# Shaping an antibody Fv against a DUF4440 domain-containing protein

The target is a DUF4440 domain-containing protein from Hyphomicrobiales: MLASDLTKVIEQDHLALDAFVKGDPEPLKGLYSRKDDVIIANPFGPPAKGWRKAAETMERAATNYRHGKAIGFERISEYATADLGYIIEVERFQSKVGGGDKLVPIALRVTTIFRREEGAWRIVLRHADPITSVRSPTSIVGE

The starting Fv, numbered sequentially along each chain: VH: QITLKESGPTLVKPTQTLTLTCTVSGFSLTYGIVHWIRQPPGKALEWLGVINQYGKTFYNAAFMSRLTITKDNSKNQVVLTMNNMDPVDTATYYCARLPLDHWGFAYWGQGTLVTVSS VL: DIQMTQSPSSLSASVGDRVTITCKASQDIDNYLAWYQQKPGKAPKLLIYDASSRETGVPDRFSGSGYGTDFTFTISSLQPEDIATYFCQQYLTFPWTFGQGTKLEIK

Predicted complex (target, then binder):
Amino acid sequence: MLASDLTKVIEQDHLALDAFVKGDPEPLKGLYSRKDDVIIANPFGPPAKGWRKAAETMERAATNYRHGKAIGFERISEYATADLGYIIEVERFQSKVGGGDKLVPIALRVTTIFRREEGAWRIVLRHADPITSVRSPTSIVGE
Amino acid sequence: QITLKESGPTLVKPTQTLTLTCTVSGFSLTYGIVHWIRQPPGKALEWLGVINQYGKTFYNAAFMSRLTITKDNSKNQVVLTMNNMDPVDTATYYCARLPLDHWGFAYWGQGTLVTVSS
Amino acid sequence: DIQMTQSPSSLSASVGDRVTITCKASQDIDNYLAWYQQKPGKAPKLLIYDASSRETGVPDRFSGSGYGTDFTFTISSLQPEDIATYFCQQYLTFPWTFGQGTKLEIK
Repeated sequence: MLASDLTKVIEQDHLALDAFVKGDPEPLKGLYSRKDDVIIANPFGPPAKGWRKAAETMERAATNYRHGKAIGFERISEYATADLGYIIEVERFQSKVGGGDKLVPIALRVTTIFRREEGAWRIVLRHADPITSVRSPTSIVGE
Repeated sequence: QITLKESGPTLVKPTQTLTLTCTVSGFSLTYGIVHWIRQPPGKALEWLGVINQYGKTFYNAAFMSRLTITKDNSKNQVVLTMNNMDPVDTATYYCARLPLDHWGFAYWGQGTLVTVSS
Repeated sequence: DIQMTQSPSSLSASVGDRVTITCKASQDIDNYLAWYQQKPGKAPKLLIYDASSRETGVPDRFSGSGYGTDFTFTISSLQPEDIATYFCQQYLTFPWTFGQGTKLEIK
């Protein structure tokens, strides 16, 4: 059972992701810690470490989405202490992606880690990938 | 372990309001998403709409003027309300859920037949 | 709305036959297509998702293929328990829409 202030920040995260798939990264950026140990590992590229690189990564990634909407967020697991917590979810959206003109369904497997900083919960890590179903063992072989 | 079950009246008169309840178990509506789908006898399934964990809905535009989907997380219930029923609305009504890993409907209730007649 | 049109509407085949059912979308839906089996009085059962991926527990005689607008569902060797109606569904865009079904009978 998560504390109520963390539950509210998770709701804000979900609203920010709805804005993100419309191409607006600013609500999501507002939820992040500003410290050097922040990490974003999104499905478009390698992990970025530190606030400045994470913010730039969110800005670039948001340009890949247009006219999107969050369909819903399905919780797989959650855990928290007084100062650190995480959720694991499947995030479901519809959005135009890249140069395509179709609204396409998107499902991401996501870990989000929160840390209490100066009385407020901040996102310190987001790891998202499209690996929501079983894949061949060979899928881990590099190109 | 995941189950969905539809309940409500089986007979409704034209112009009346239909209310159906989907009772779920094996997952929490605080985290889960539920769809409503119907099947007129001998015809194709029709997707009606979906309600997410926050109560946000997306409706089929063909029904949205008279369709409302709501939920009560504490009772594990999702409620379909459809106003101004007509004999063409006679159908088996299902609630359904996607699995975590893809977009096919892997979980269905058994369905409830609603007949609309004088 | 995206219309899903199946052919044939009904089909009769012998045990052991290869059975093929087609589904055509009114516009390009990439691979966002599922196939279901439905027996009388029962809820649909998901067989195939993403056009070609088998749902857990579904026998390997059931397969699907296609991309874009034209999709094929195949039973490689028909069994007696496969008597049912089969239908496709697109999930690219709301409203999600279903084919009208193909009734499959033995003999």

Every structure and every effect on binding described here comes from computation rather than experiment.

## 1. Light-chain D30S

Light-chain Asp30 forms a salt bridge with target Lys102. Is the D30S candidate predicted to be a weaker or stronger partner?

Far weaker, it appears, so the starting design remains the current lead. The Fv can no longer be placed reliably on the target, which suggests that this charge pair helps anchor it.

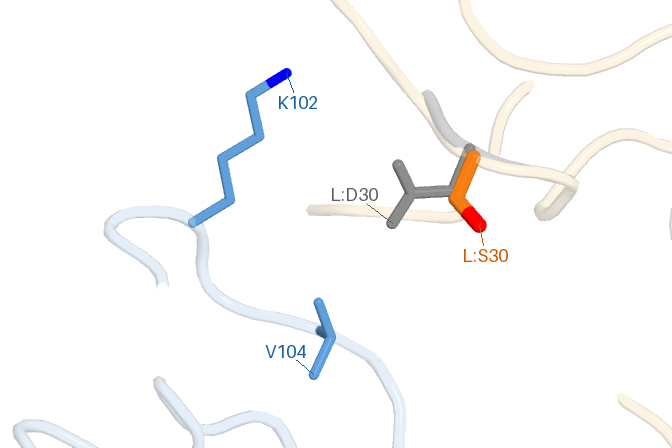
Light-chain D30S, with the old side chain gray, the new one orange, and target Lys102 and Val104 blue. Dashes in these pictures mark polar contacts in a single prediction; the text counts only contacts that most of the models share.

## 2. Heavy-chain G32I + D101S

Heavy-chain Gly32 has no lasting target contact, while heavy-chain Asp101 rests against target Ser133. Would G32I + D101S make the binder better?

Probably, yes, and both substitutions carry forward. The isoleucine makes no lasting contact either; the serine keeps Ser133 and adds a backbone hydrogen bond to target Thr132. The gain comes despite heavy-chain Arg97 losing its salt bridge to target Glu74, and this comparison cannot divide the credit.

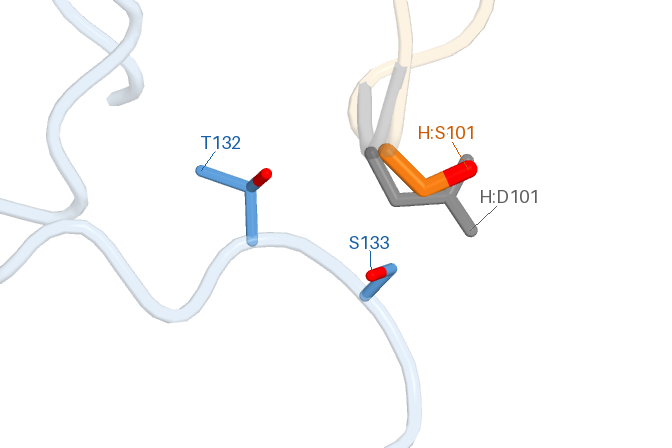
Heavy-chain D101S beside target Thr132 and Ser133.

## 3. Heavy-chain W103Y

Heavy-chain Trp103 lies against target Arg92, Pro105, Ile106 and Ala107. True or false: with W103Y, predicted binding falls below the current lead's.

True, by a wide margin. No dependable complex emerges, perhaps because tyrosine's single ring cannot cover this largely nonpolar patch as tryptophan does.

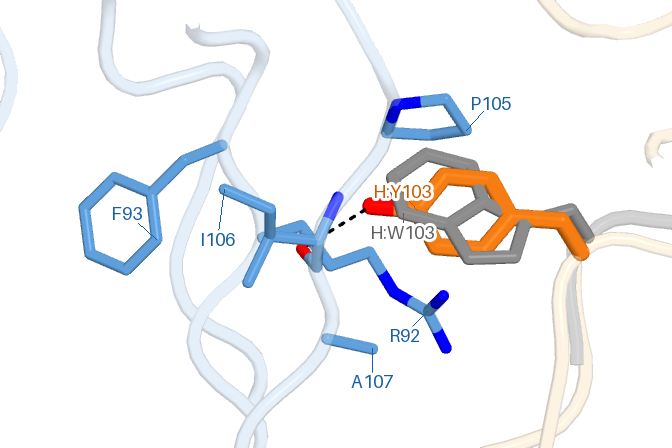
Heavy-chain W103Y near target Arg92, Pro105, Ile106 and Ala107.

## 4. Light-chain Y32F

Light-chain Tyr32 touches target Val104 and Pro105. Is the Y32F candidate a weaker or stronger partner in the prediction?

Stronger, it appears, and it becomes the current lead. Phenylalanine keeps both contacts. These nonpolar neighbours may prefer a ring without a hydroxyl, which is costly to bury unpaired.

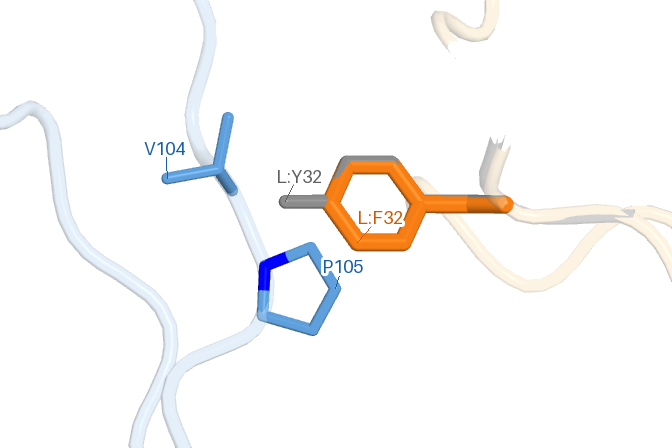
Light-chain Y32F beside target Val104 and Pro105.

## 5. Heavy-chain S101N + light-chain L92W

Heavy-chain Ser101 meets target Thr132 and Ser133, and light-chain Leu92 meets target Val104. Would S101N + L92W improve the binder?

Probably not; it looks far worse. The prediction finds no convincing bound arrangement. Either larger side chain might crowd the interface.

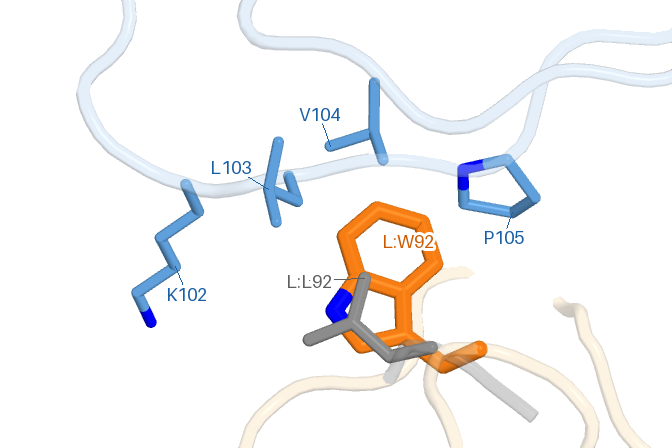
Light-chain L92W near target Lys102, Val104 and Pro105.

## 6. Heavy-chain I33L

Heavy-chain Ile33 sits against Gly72 and Glu74 on a target strand. True or false: with I33L, the binder is expected to bind less well than the current lead.

False; predicted binding improves, and the substitution stays. Leucine keeps both contacts, reaches target Ile71 and adds a backbone hydrogen bond to Glu74. Heavy-chain Ile32 now touches Glu74, heavy-chain Trp103 touches Ile71, and light-chain Leu92 gains a backbone hydrogen bond to target Gln94. Moving the side chain's branch away from the backbone probably lets the surfaces settle together.

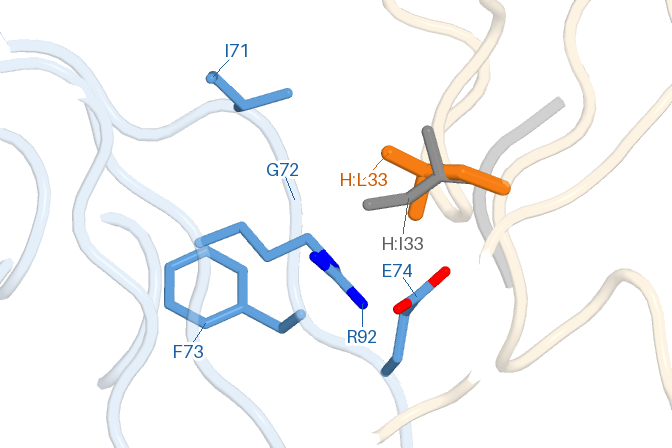
Heavy-chain I33L beside target Ile71, Gly72 and Glu74.

## 7. Heavy-chain Y54D

Heavy-chain Tyr54 leans on Glu11 and His14 of a target helix, hydrogen-bonding to the histidine. Is the Y54D candidate predicted to be a weaker or stronger partner?

Apparently neither, so tyrosine stays. Aspartate keeps the hydrogen bond but brings a like charge near Glu11. That bond may matter more than the ring.

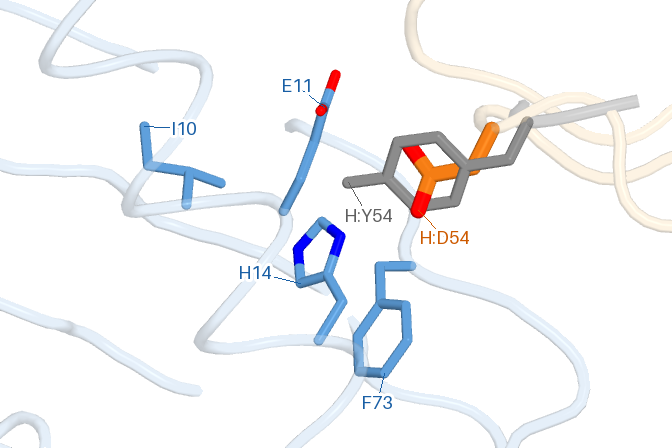
Heavy-chain Y54D near target Glu11 and His14.

## 8. Heavy-chain Y31L + light-chain F94L

Heavy-chain Tyr31 lies along target Arg75, pairs backbones with it and hydrogen-bonds to target Glu78. Light-chain Phe94 touches target Ile71. Would Y31L + F94L make a better binder?

Probably not; it looks much worse. The heavy-chain leucine holds Arg75 but has no hydroxyl for Glu78, and the light-chain leucine trades Ile71 for target Gln94. Either loss could be responsible.

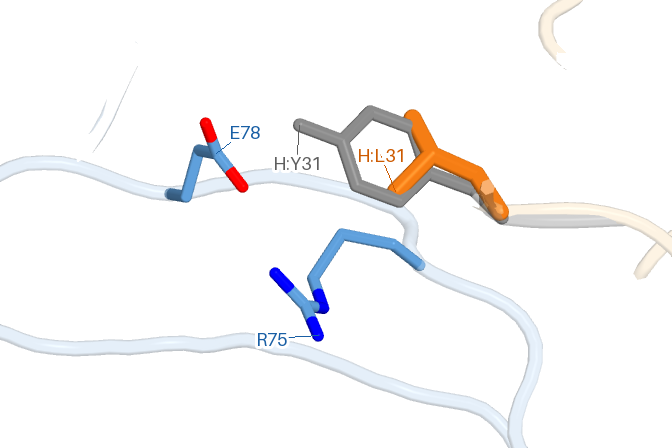
Heavy-chain Y31L beside target Arg75 and Glu78.

## 9. Heavy-chain Y54I

Recall that heavy-chain Tyr54 contacts target Glu11 and His14. True or false: Y54I weakens predicted binding relative to the current lead.

True, it is expected to bind less well. Isoleucine touches target His14, Leu15 and Asp18 without a hydrogen bond, and heavy-chain Leu33 loses some packing. Since aspartate is tolerated here, the missing bond to His14 is a plausible cause.

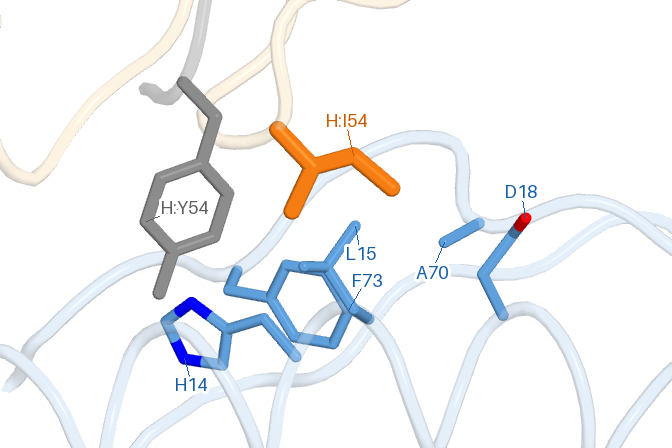
Heavy-chain Y54I near target His14, Leu15 and Asp18, with the old binder laid onto the new pose.

## 10. Heavy-chain S101D

Heavy-chain Ser101 touches target Ser133 and makes a backbone hydrogen bond to target Thr132. Does restoring aspartate with S101D give a weaker or stronger predicted partner?

Weaker, it appears, which supports a benefit from serine itself. Aspartate makes the same contacts, so these do not explain the difference.

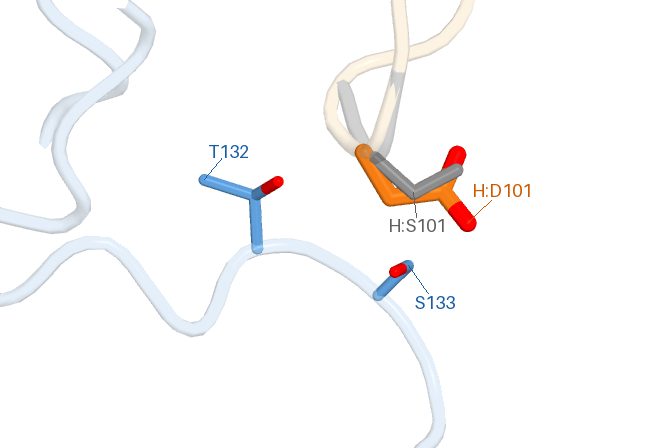
Heavy-chain S101D beside target Thr132 and Ser133.

## 11. Heavy-chain Y54R + P99R

Heavy-chain Tyr54 engages target Glu11 and His14, while the backbone of heavy-chain Pro99 hydrogen-bonds to target Arg92. Would Y54R + P99R help?

Probably not; it looks far worse. Heavy-chain Arg54 only grazes target Leu15. Heavy-chain Arg99 keeps the backbone bond, but neighbouring Leu100 leaves target Ile76 and Val90. Losing His14, losing proline's rigidity, or both may be to blame.

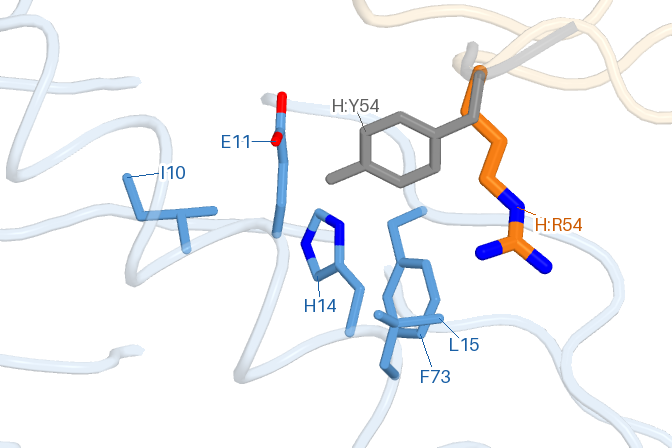
Heavy-chain Y54R near target Glu11, His14 and Leu15.

## 12. Heavy-chain L33T + light-chain F94L

Heavy-chain Leu33 covers target Ile71, Gly72 and Glu74, and light-chain Phe94 shares Ile71. True or false: with L33T + F94L, modelled binding falls short of the current lead's.

True, far short. Threonine merely brushes the strand, the new leucine moves to target Gln94, and heavy-chain Asn52 loses its hydrogen bond to Ile71's backbone. A looser fit around Ile71 is a likely cause, though neither substitution is tested alone.

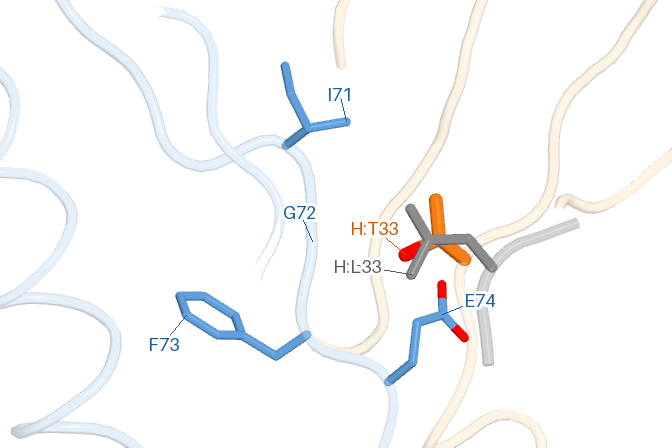
Heavy-chain L33T along target Ile71 through Glu74.

## 13. Light-chain Y49S + L92F

Light-chain Tyr49, in the framework, touches target Ser133. Light-chain Leu92 contacts target Lys102 and Val104, with a backbone hydrogen bond to target Gln94. Is the Y49S + L92F candidate predicted to be a weaker or stronger partner?

Much weaker, it appears. Serine loses Ser133, as does heavy-chain Ser101, while phenylalanine gains target Pro105 but drops the Gln94 bond. The added packing evidently cannot offset the losses.

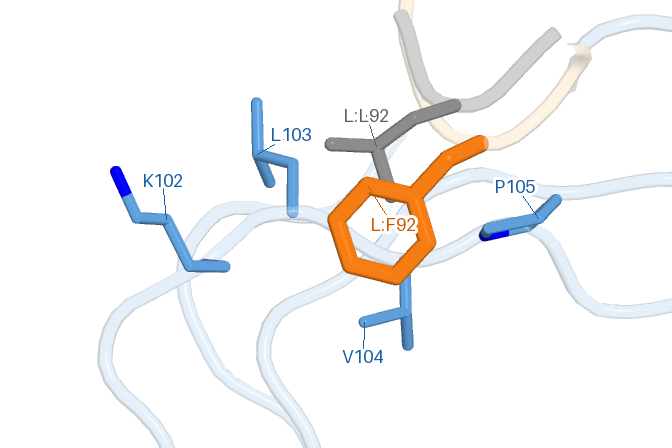
Light-chain L92F near target Lys102, Val104 and Pro105.

## 14. Heavy-chain W103M + light-chain F94M

Heavy-chain Trp103 spans target Ile71, Arg92 and Pro105 through Ala107; light-chain Phe94 also meets Ile71. Would W103M + F94M make the binder better?

Probably not; it looks far worse. The light-chain methionine keeps Ile71, but the heavy-chain one retains only Pro105. As with W103Y, losing the broad ring system is the natural suspect, although F94M may contribute.

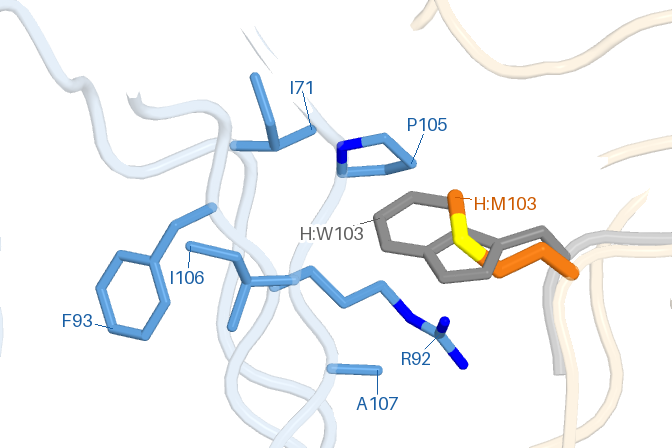
Heavy-chain W103M near target Ile71, Arg92 and Pro105 through Ala107.

## 15. Heavy-chain L33I + light-chain D30G

Heavy-chain Leu33 rests on target Ile71, Gly72 and Glu74, and light-chain Asp30 pairs with target Lys102. True or false: L33I + D30G is predicted to bind less well than the current lead.

True, and the drop is large. Isoleucine gives up Ile71 and the backbone bond to Glu74, while glycine forfeits the salt bridge. Given the single substitutions at these positions, both probably hurt.

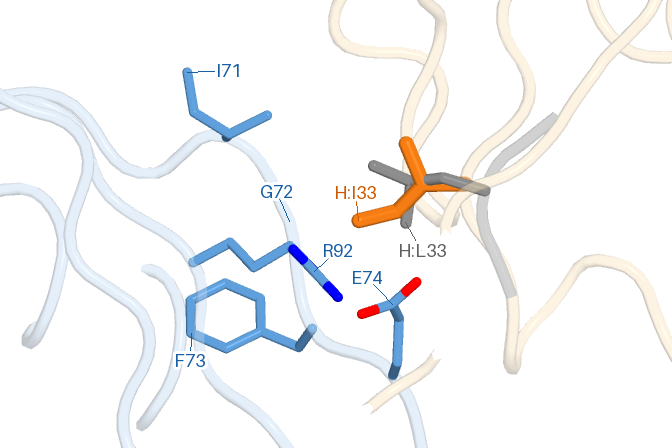
Heavy-chain L33I beside target Ile71, Gly72 and Glu74.

## 16. Light-chain D28N

Light-chain Asp28 holds target Lys102 through a salt bridge and a backbone hydrogen bond. Is the D28N candidate expected to be a weaker or stronger partner?

Apparently neither, and the current lead stands. Asparagine hardly reaches Lys102, suggesting that this charge pair matters less than the one made by light-chain Asp30.

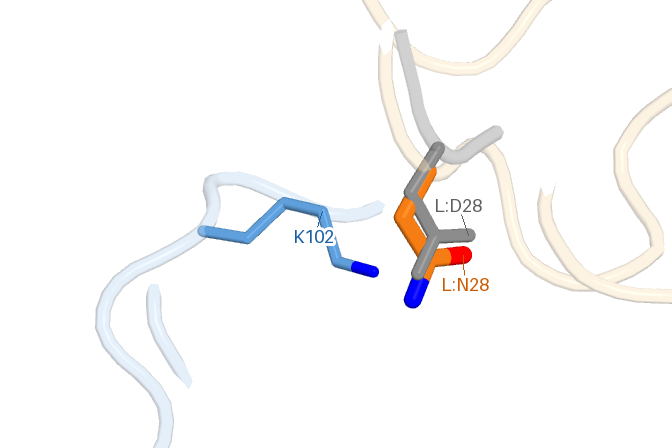
Light-chain D28N beside target Lys102.

## 17. Heavy-chain L98H

Heavy-chain Leu98 lies against target Arg92. Would L98H improve the binder?

Probably not; it looks much worse. Histidine still touches Arg92, while target Gln94 loses its bond to light-chain Leu92 and meets light-chain Phe94. These shifts hardly explain so large a drop; a polar ring may fit this spot poorly.

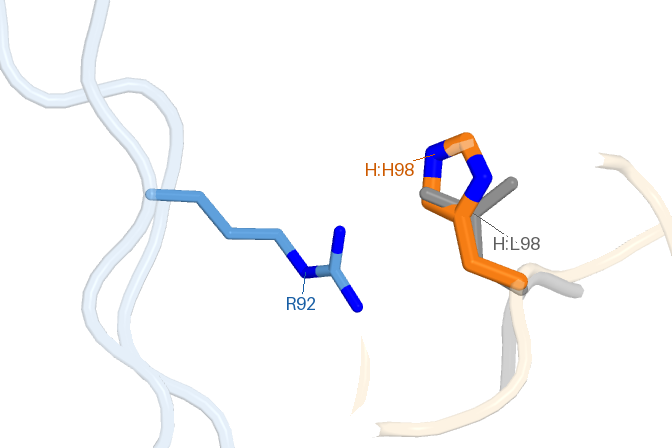
Heavy-chain L98H beside target Arg92.

## What does this target want?

The best design combines heavy-chain G32I + I33L + D101S with light-chain Y32F and is predicted to bind far better than the start: VH: QITLKESGPTLVKPTQTLTLTCTVSGFSLTYILVHWIRQPPGKALEWLGVINQYGKTFYNAAFMSRLTITKDNSKNQVVLTMNNMDPVDTATYYCARLPLSHWGFAYWGQGTLVTVSS VL: DIQMTQSPSSLSASVGDRVTITCKASQDIDNFLAWYQQKPGKAPKLLIYDASSRETGVPDRFSGSGYGTDFTFTISSLQPEDIATYFCQQYLTFPWTFGQGTKLEIK

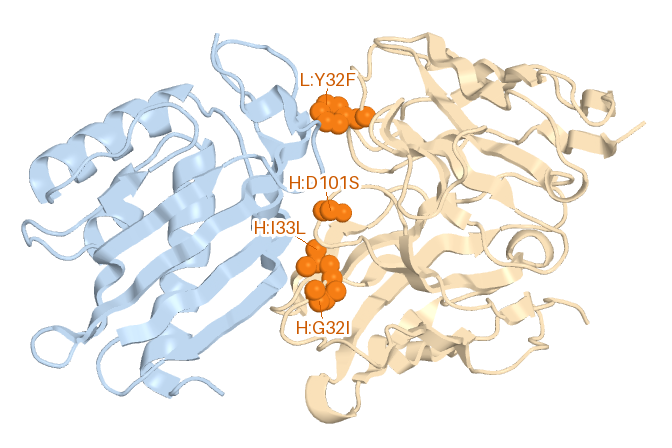
The final complex, with the target pale blue, the binder pale orange and the substituted side chains as orange spheres.

Against the target's strands, the predictions favor well-fitted nonpolar side chains: heavy-chain Trp103 for breadth, heavy-chain Leu33 by target Ile71, heavy-chain Leu98 by target Arg92, and light-chain Phe32 over target Val104 and Pro105. Around these, they favor an acid at light-chain position 30 for target Lys102, a hydrogen-bonding side chain at heavy-chain position 54 for target His14, and small, neutral serine at heavy-chain position 101.

They disfavor shrinking that tryptophan, removing that acid, or putting histidine at heavy-chain position 98. Heavy-chain Tyr31 and Pro99 and light-chain Tyr49, Leu92 and Phe94 also seem worth keeping, though that evidence comes only from paired substitutions.